A phenylalanine on a short helix stands out in this site on a DUF5619 domain-containing protein from Desulfomonile tiedjei, beside a loop carrying a tyrosine and several polar residues. All structures and binding outcomes here were computed, not measured.

Target sequence: MADPRRITREMLHRPIDVHVNGVSLNLKNAKVIADEKALEFSSNPILLAWFEKKTGRHSPNIVYGAQEKPSWLVYAQFRGGSISVNINNEEYVFIYRSGEHTPYQLP

Starting binder: MSKSEKELKELRKLLFKPKAFRKLMKENGFSEQFLKEIEERAQYIIDEIKNPKTRKEGEENAKRFLKVLLESIQAFRRKQAEKAAQ

Structure prediction before any mutation:
Amino acid sequence: MADPRRITREMLHRPIDVHVNGVSLNLKNAKVIADEKALEFSSNPILLAWFEKKTGRHSPNIVYGAQEKPSWLVYAQFRGGSISVNINNEEYVFIYRSGEHTPYQLP
Amino acid sequence: MSKSEKELKELRKLLFKPKAFRKLMKENGFSEQFLKEIEERAQYIIDEIKNPKTRKEGEENAKRFLKVLLESIQAFRRKQAEKAAQ
């Protein structure tokens, strides 16, 4: 059975490593940091998934049959997640797609 | 051409064959809920490939999508092989 708290850097597609010192991270402030980093790679980053290592919490809450990667990660990869922000060695992971590639994406 | 590249080419053919694609996904352990999400993404990629303005992006998206798909299938088959060896 897969442990949703066990992800490795190698599972992430071209991760963007961010190292934050001197602050205690939570989901809210980690997301602010990740959003700002994602904006360096897309003018309209669309959040697909996130993961918090200390609690094992993640979004989306989805299940499929393969057991080697967490379902939330595979979901994001299938949905076009190309911007993977990796904070403090998987303490927080945020995965975005660029809205700029959607043919019918409205501003 | 490597074995993985041959497998990806065969999977790409299935991207354009909805019944065969769905059958392959079901045979490889994808839930009905997740299969719906996968099929919607596949259709989006097909539409990108058919439009000359987005074809380059669509081909790149197809390669990434199919790589993830292949890895998921291989993981499922490896798990099934472990069970059969009991």

In this helical minibinder, Phe30, Phe34, Ile38, Phe65, Val68 and Leu69 surrounded that phenylalanine, target Phe78. Substitutions always refer to the binder.

## Candidate 1

With arginine in place of Gly29, aspartate in place of Glu37 and asparagine in place of Phe76, predicted affinity rose over the start. The binder shifted, losing position 29's backbone hydrogen bond to target Gly65. The shorter Asp37, on helix 3, kept the salt bridge to target Arg79 and traded packing on Tyr75 for a hydrogen bond to Tyr64. Asn76 only grazed the target. All three were carried forward, their contributions unresolved.

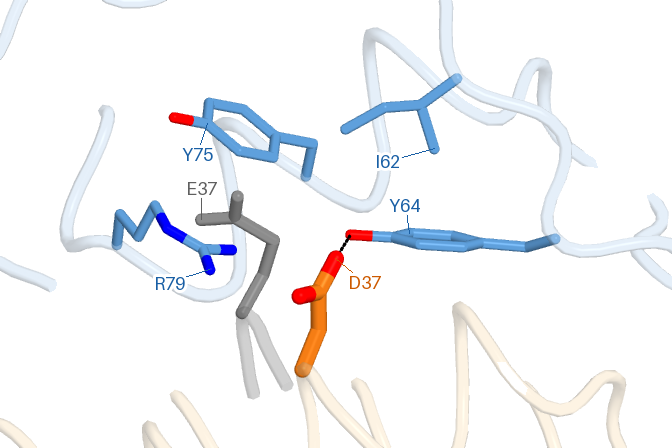
Aspartate in place of Glu37 near target Tyr64, Tyr75 and Arg79, with the old side chain gray, the new orange and the target blue. Throughout, dashed lines are the polar contacts of just the one model drawn; some don't hold up in repeat predictions, and the text doesn't count them.

## Candidate 2

Glycine in place of Ala75 was predicted to be helpful and was kept. This helix 4 position largely withdrew from target Glu68, while binder Asn76 gained hydrogen bonds to the backbone of target Gly65 and Gln67. Removing the methyl group may have let the helix settle against the loop.

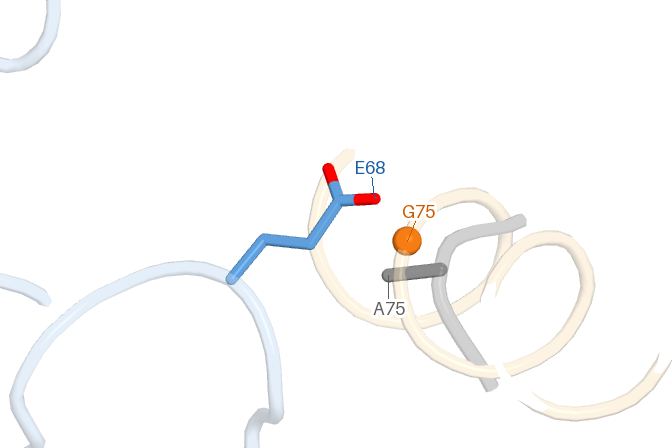
Glycine in place of Ala75 beside target Glu68.

## Candidate 3

Tyrosine in place of Phe65 and arginine in place of Lys79 were together predicted to weaken binding, and were dropped. Tyr65 still lay against target Phe78, and the arginine formed a salt bridge with target Glu68. However, binder Ser31 and Asn76 lost hydrogen bonds to the loop backbone, perhaps outweighing that gain.

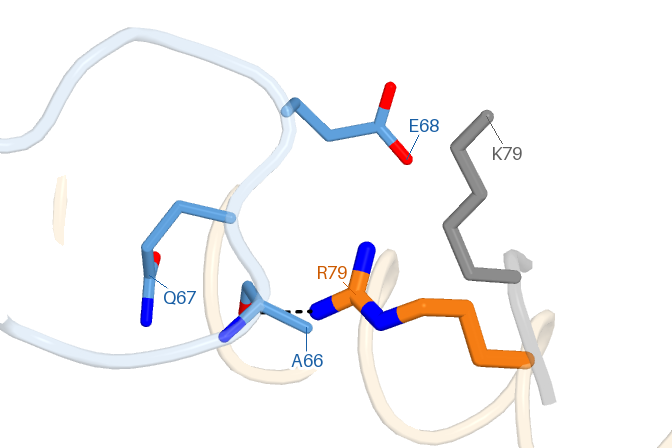
Arginine in place of Lys79 near target Ala66, Gln67 and Glu68.

## Candidate 4

Predicted affinity fell with methionine in place of Phe34 and glutamine in place of Glu71, so neither stayed. The flexible methionine still met target Tyr64 and Phe78 but left Val74, and a hydrogen bond replaced the salt bridge to target Lys69. Binder Ser31 also lost its bonds to the loop.

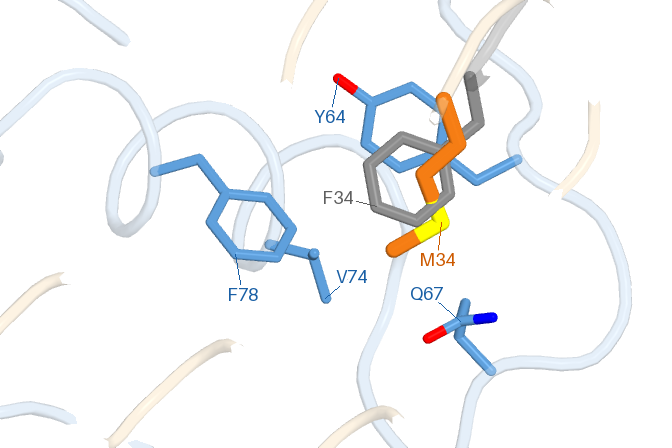
Methionine in place of Phe34 among target Tyr64, Gln67, Val74 and Phe78.

## Candidate 5

A design with leucine in place of Arg29, histidine in place of Phe65 and leucine in place of Lys79 was predicted to bind much more weakly and was discarded. Direct contacts changed little, though binder Asn76 lost its bonds to target Gly65 and Gln67. Histidine may be too polar for target Phe78, and leucine offered no charge to complement Glu68.

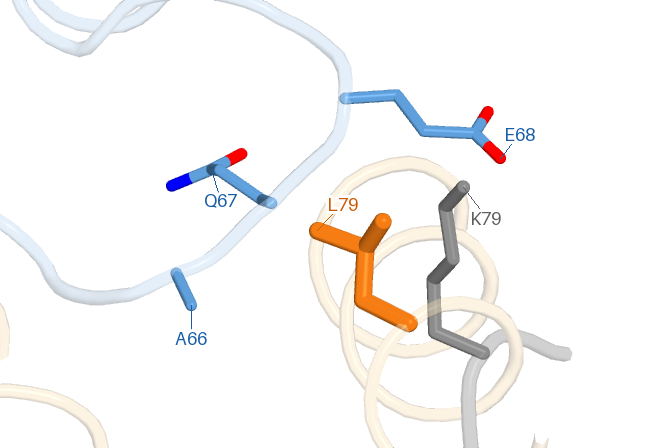
Leucine in place of Lys79 near target Ala66, Gln67 and Glu68.

## Candidate 6

Valine in place of Leu15 and alanine in place of Leu69 raised predicted affinity, and both were retained. Position 15, on helix 1, remained outside the interface. Alanine still touched target Phe78, and binder Phe30 now rested on target Gly65 and Ala66, suggesting that less bulk allowed a closer fit.

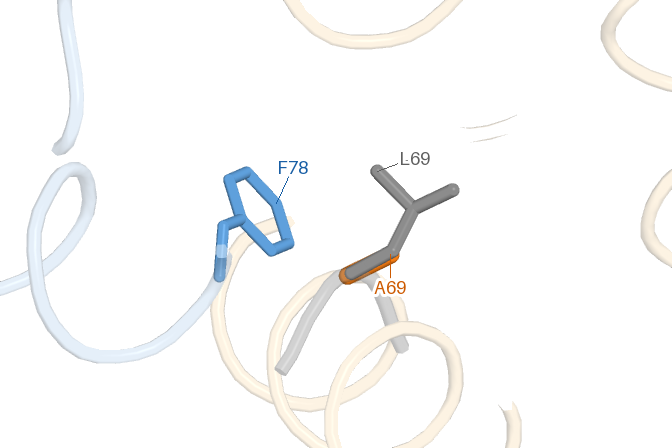
Alanine in place of Leu69 against target Phe78.

## Candidate 7

Glutamate in place of Asp37 was predicted to be very harmful, so aspartate stayed. The salt bridge to target Arg79 survived, but the hydrogen bond to Tyr64 disappeared, and binder Phe30 slid off target Gly65 and Ala66. With charge unchanged, the extra methylene probably misplaced the carboxylate.

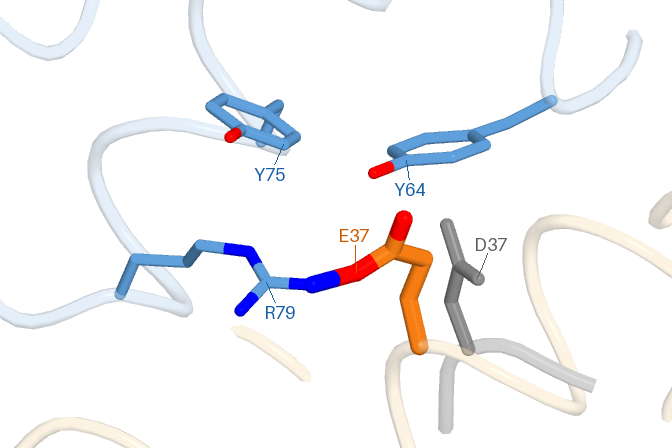
Glutamate in place of Asp37 near target Tyr64, Tyr75 and Arg79.

## Candidate 8

With glutamate in place of Val68 and leucine in place of Lys79, predicted affinity fell sharply, and the pair was set aside. Both kept their neighbours, but the glutamate put a charge against target Phe78, where shedding water would likely be costly. Binder Asn76 again lost bonds to the loop backbone.

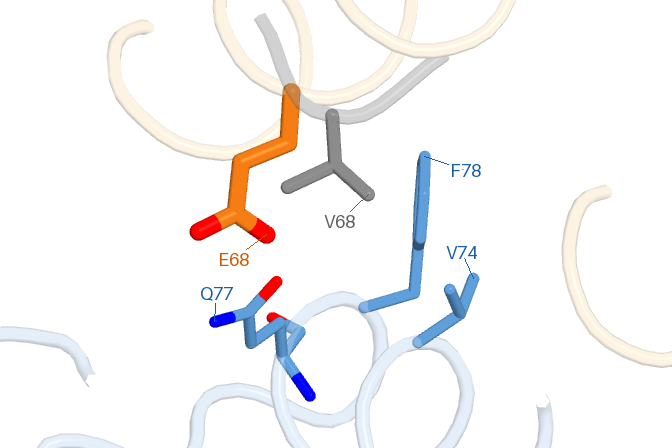
Glutamate in place of Val68 near target Val74, Gln77 and Phe78.

## Candidate 9

Glutamine in place of Asp37 was predicted to bind far more weakly and was not kept. Longer and neutral, it leaned on target Tyr75, giving up both Tyr64 and the Arg79 salt bridge. Together with candidate 7, this pointed to a preference for a short acid.

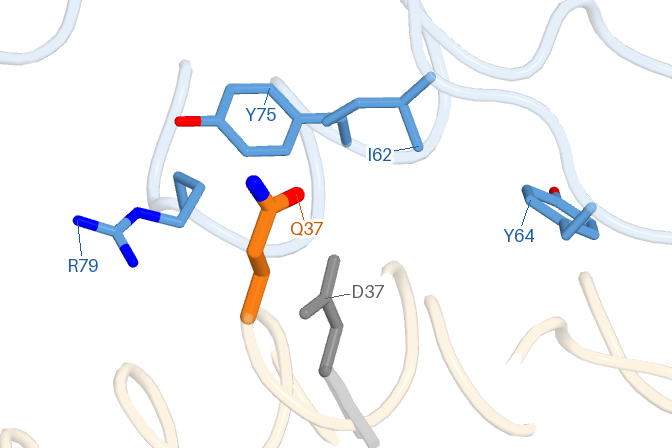
Glutamine in place of Asp37 near target Tyr64, Tyr75 and Arg79.

## Candidate 10

Glutamate in place of Asn61, alanine in place of Val68 and asparagine in place of Ser72 were predicted to tighten binding, giving a new best design so far. Glu61 made no lasting contact, and alanine preserved the packing on target Gln77 and Phe78. Where serine had hardly reached target Val74, asparagine packed against it and hydrogen-bonded to Gln77. Binder Glu71 also bonded to Gln77, so the smaller residue may have made room for polar partners.

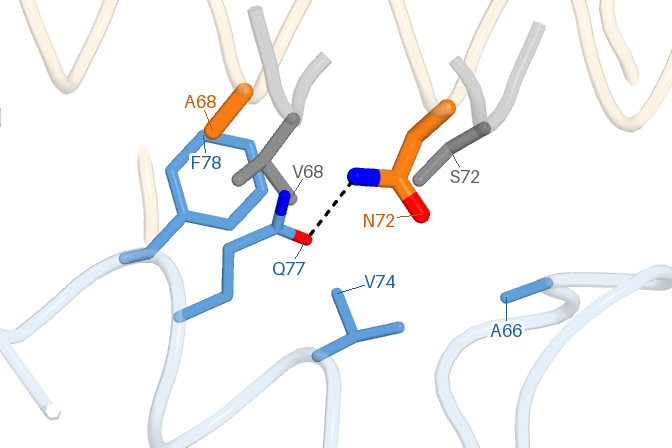
Alanine in place of Val68 and asparagine in place of Ser72 near target Val74, Gln77 and Phe78.

## Candidate 11

Glutamine in place of Glu57 and methionine in place of Asn72 lowered predicted affinity greatly and were dropped. The binder could not be placed reliably, leaving the cause uncertain. Glu57 had only brushed target His101, whereas Asn72 had bonded to target Gln77 through an amide that methionine lacks.

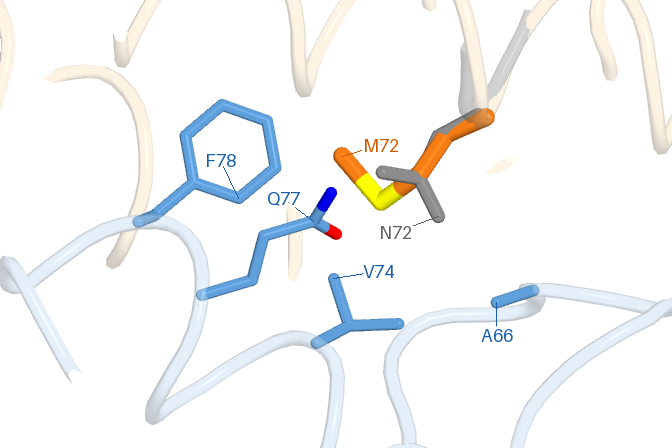
Methionine in place of Asn72, laid onto the earlier pose near target Val74, Gln77 and Phe78.

## Candidate 12

Tyrosine in place of Phe30, arginine in place of Glu57 and tyrosine in place of Asn76 were jointly predicted to be very harmful, and none was retained. Arg57 reached target His101, but Tyr30 moved from target Gly65 and Ala66 to Gln67. Tyr76 lost hold of the loop, whose backbone probably suits a compact amide better.

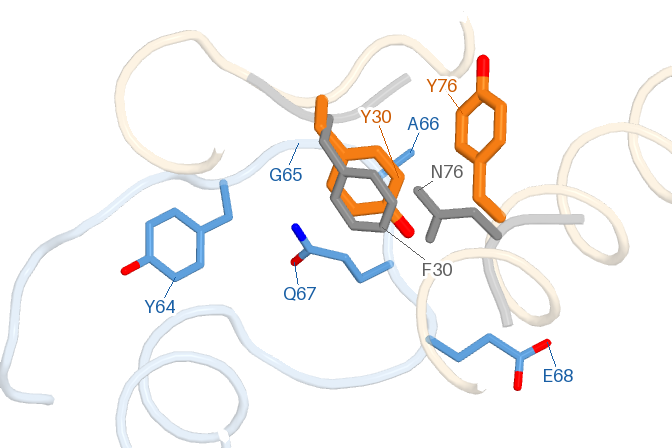
Tyrosines in place of Phe30 and Asn76 near target Gly65, Ala66 and Gln67.

## Candidate 13

Predicted affinity dropped steeply with threonine in place of Phe30, lysine in place of Gly75 and alanine in place of Asn76, so these were discarded. No dependable binding arrangement emerged to explain it. The substitutions removed a ring and an amide that had held the target loop, and added bulk near target Glu68.

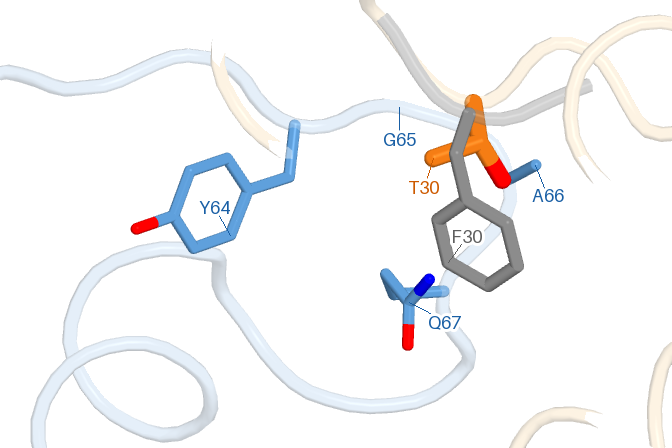
Threonine in place of Phe30 near target Gly65 and Ala66.

## Candidate 14

With tryptophan in place of Arg41, valine in place of Ala69 and methionine in place of Gln80, the binder was predicted to bind much more weakly, and none was adopted. Tryptophan kept the bond to target Phe78's backbone and added packing on Phe78, Arg79 and Arg97. Valine still touched Phe78, but methionine lost the bond to target Gln67. The binder shifted, possibly crowded by the larger residues.

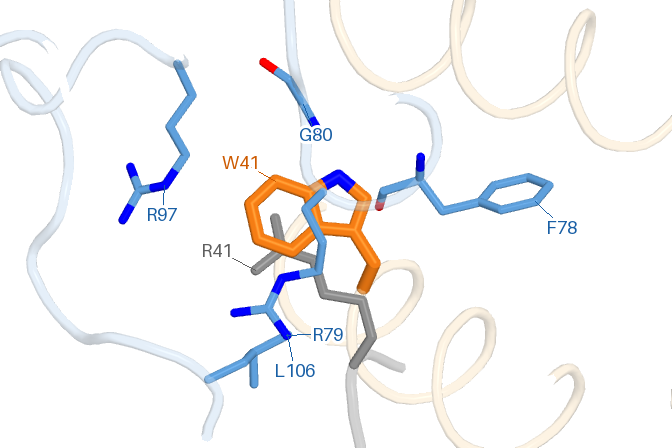
Tryptophan in place of Arg41 near target Phe78, Arg79 and Arg97.

## Candidate 15

Glutamine in place of Lys79 was predicted to be harmless but no better, so lysine stayed. It kept the packing on target Gln67 and Glu68 and added a hydrogen bond to Glu68, suggesting that positive charge was dispensable here.

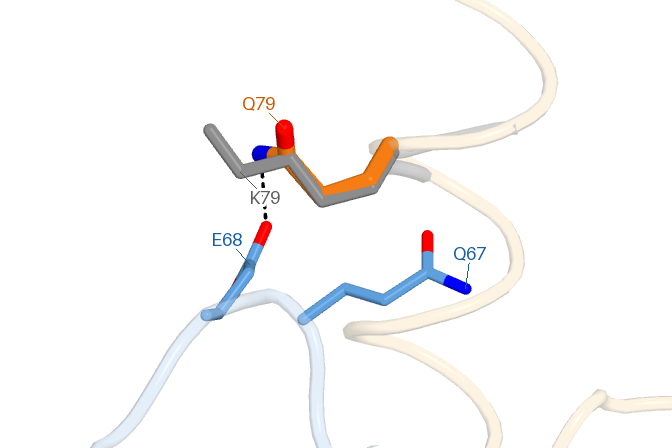
Glutamine in place of Lys79 beside target Gln67 and Glu68.

## Candidate 16

Alanine in place of Phe30 and aspartate in place of Tyr44 cut predicted affinity sharply and were not kept. Alanine no longer covered target Gly65 and Ala66, and position 44 lost its faint contact with target Pro103. The salt bridge from binder Asp37 also broke, suggesting a wider disturbance.

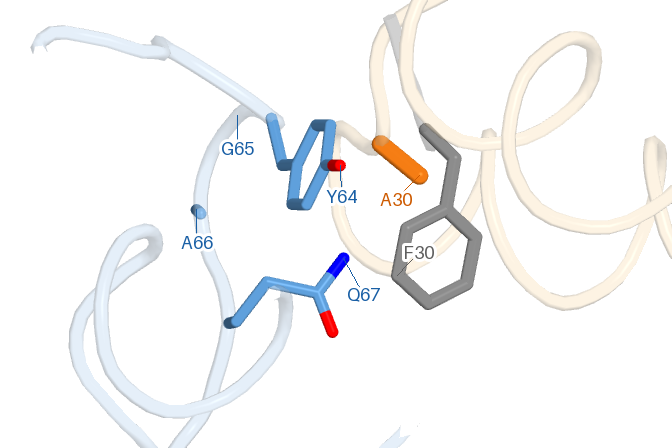
Alanine in place of Phe30 near target Gly65, Ala66 and Gln67.

## The final design

Candidate 10 was the best overall, with a confidently modelled interface and much higher predicted affinity than the start.

Final sequence: MSKSEKELKELRKLVFKPKAFRKLMKENRFSEQFLKDIEERAQYIIDEIKNPKTRKEGEEEAKRFLKAALENIQGNRRKQAEKAAQ

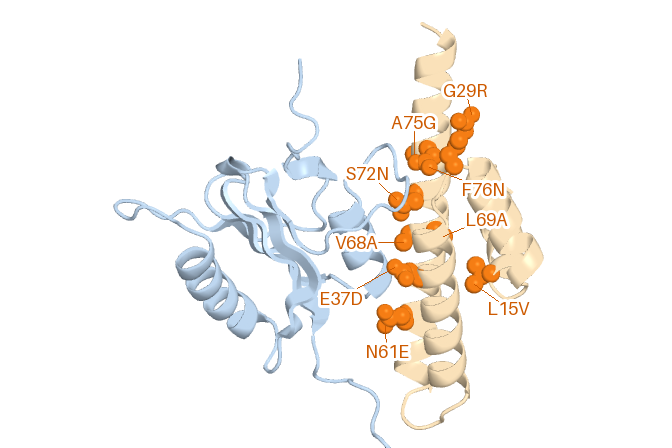
The final complex, with the target pale blue, the binder pale orange and side chains differing from the start as orange spheres.

The predictions favor surrounding target Phe78 with nonpolar binder residues: Phe34, Ile38 and Phe65, with small alanines at 68 and 69. Along the target loop, they favor Phe30 for packing, Ser31 and Asn76 for backbone hydrogen bonds, and glycine at 75. Binder Asp37 links target Tyr64 and Arg79, while Asn72 pairs with target Gln77. Binder position 79 accepts lysine or glutamine.

Longer side chains at 37 are the clearest thing to avoid. Less certainly, because these came in combinations, the predictions disfavor polar residues at 65, an acid at 68, added bulk at 69 or 75, and replacing Phe30, Asn72 or Asn76.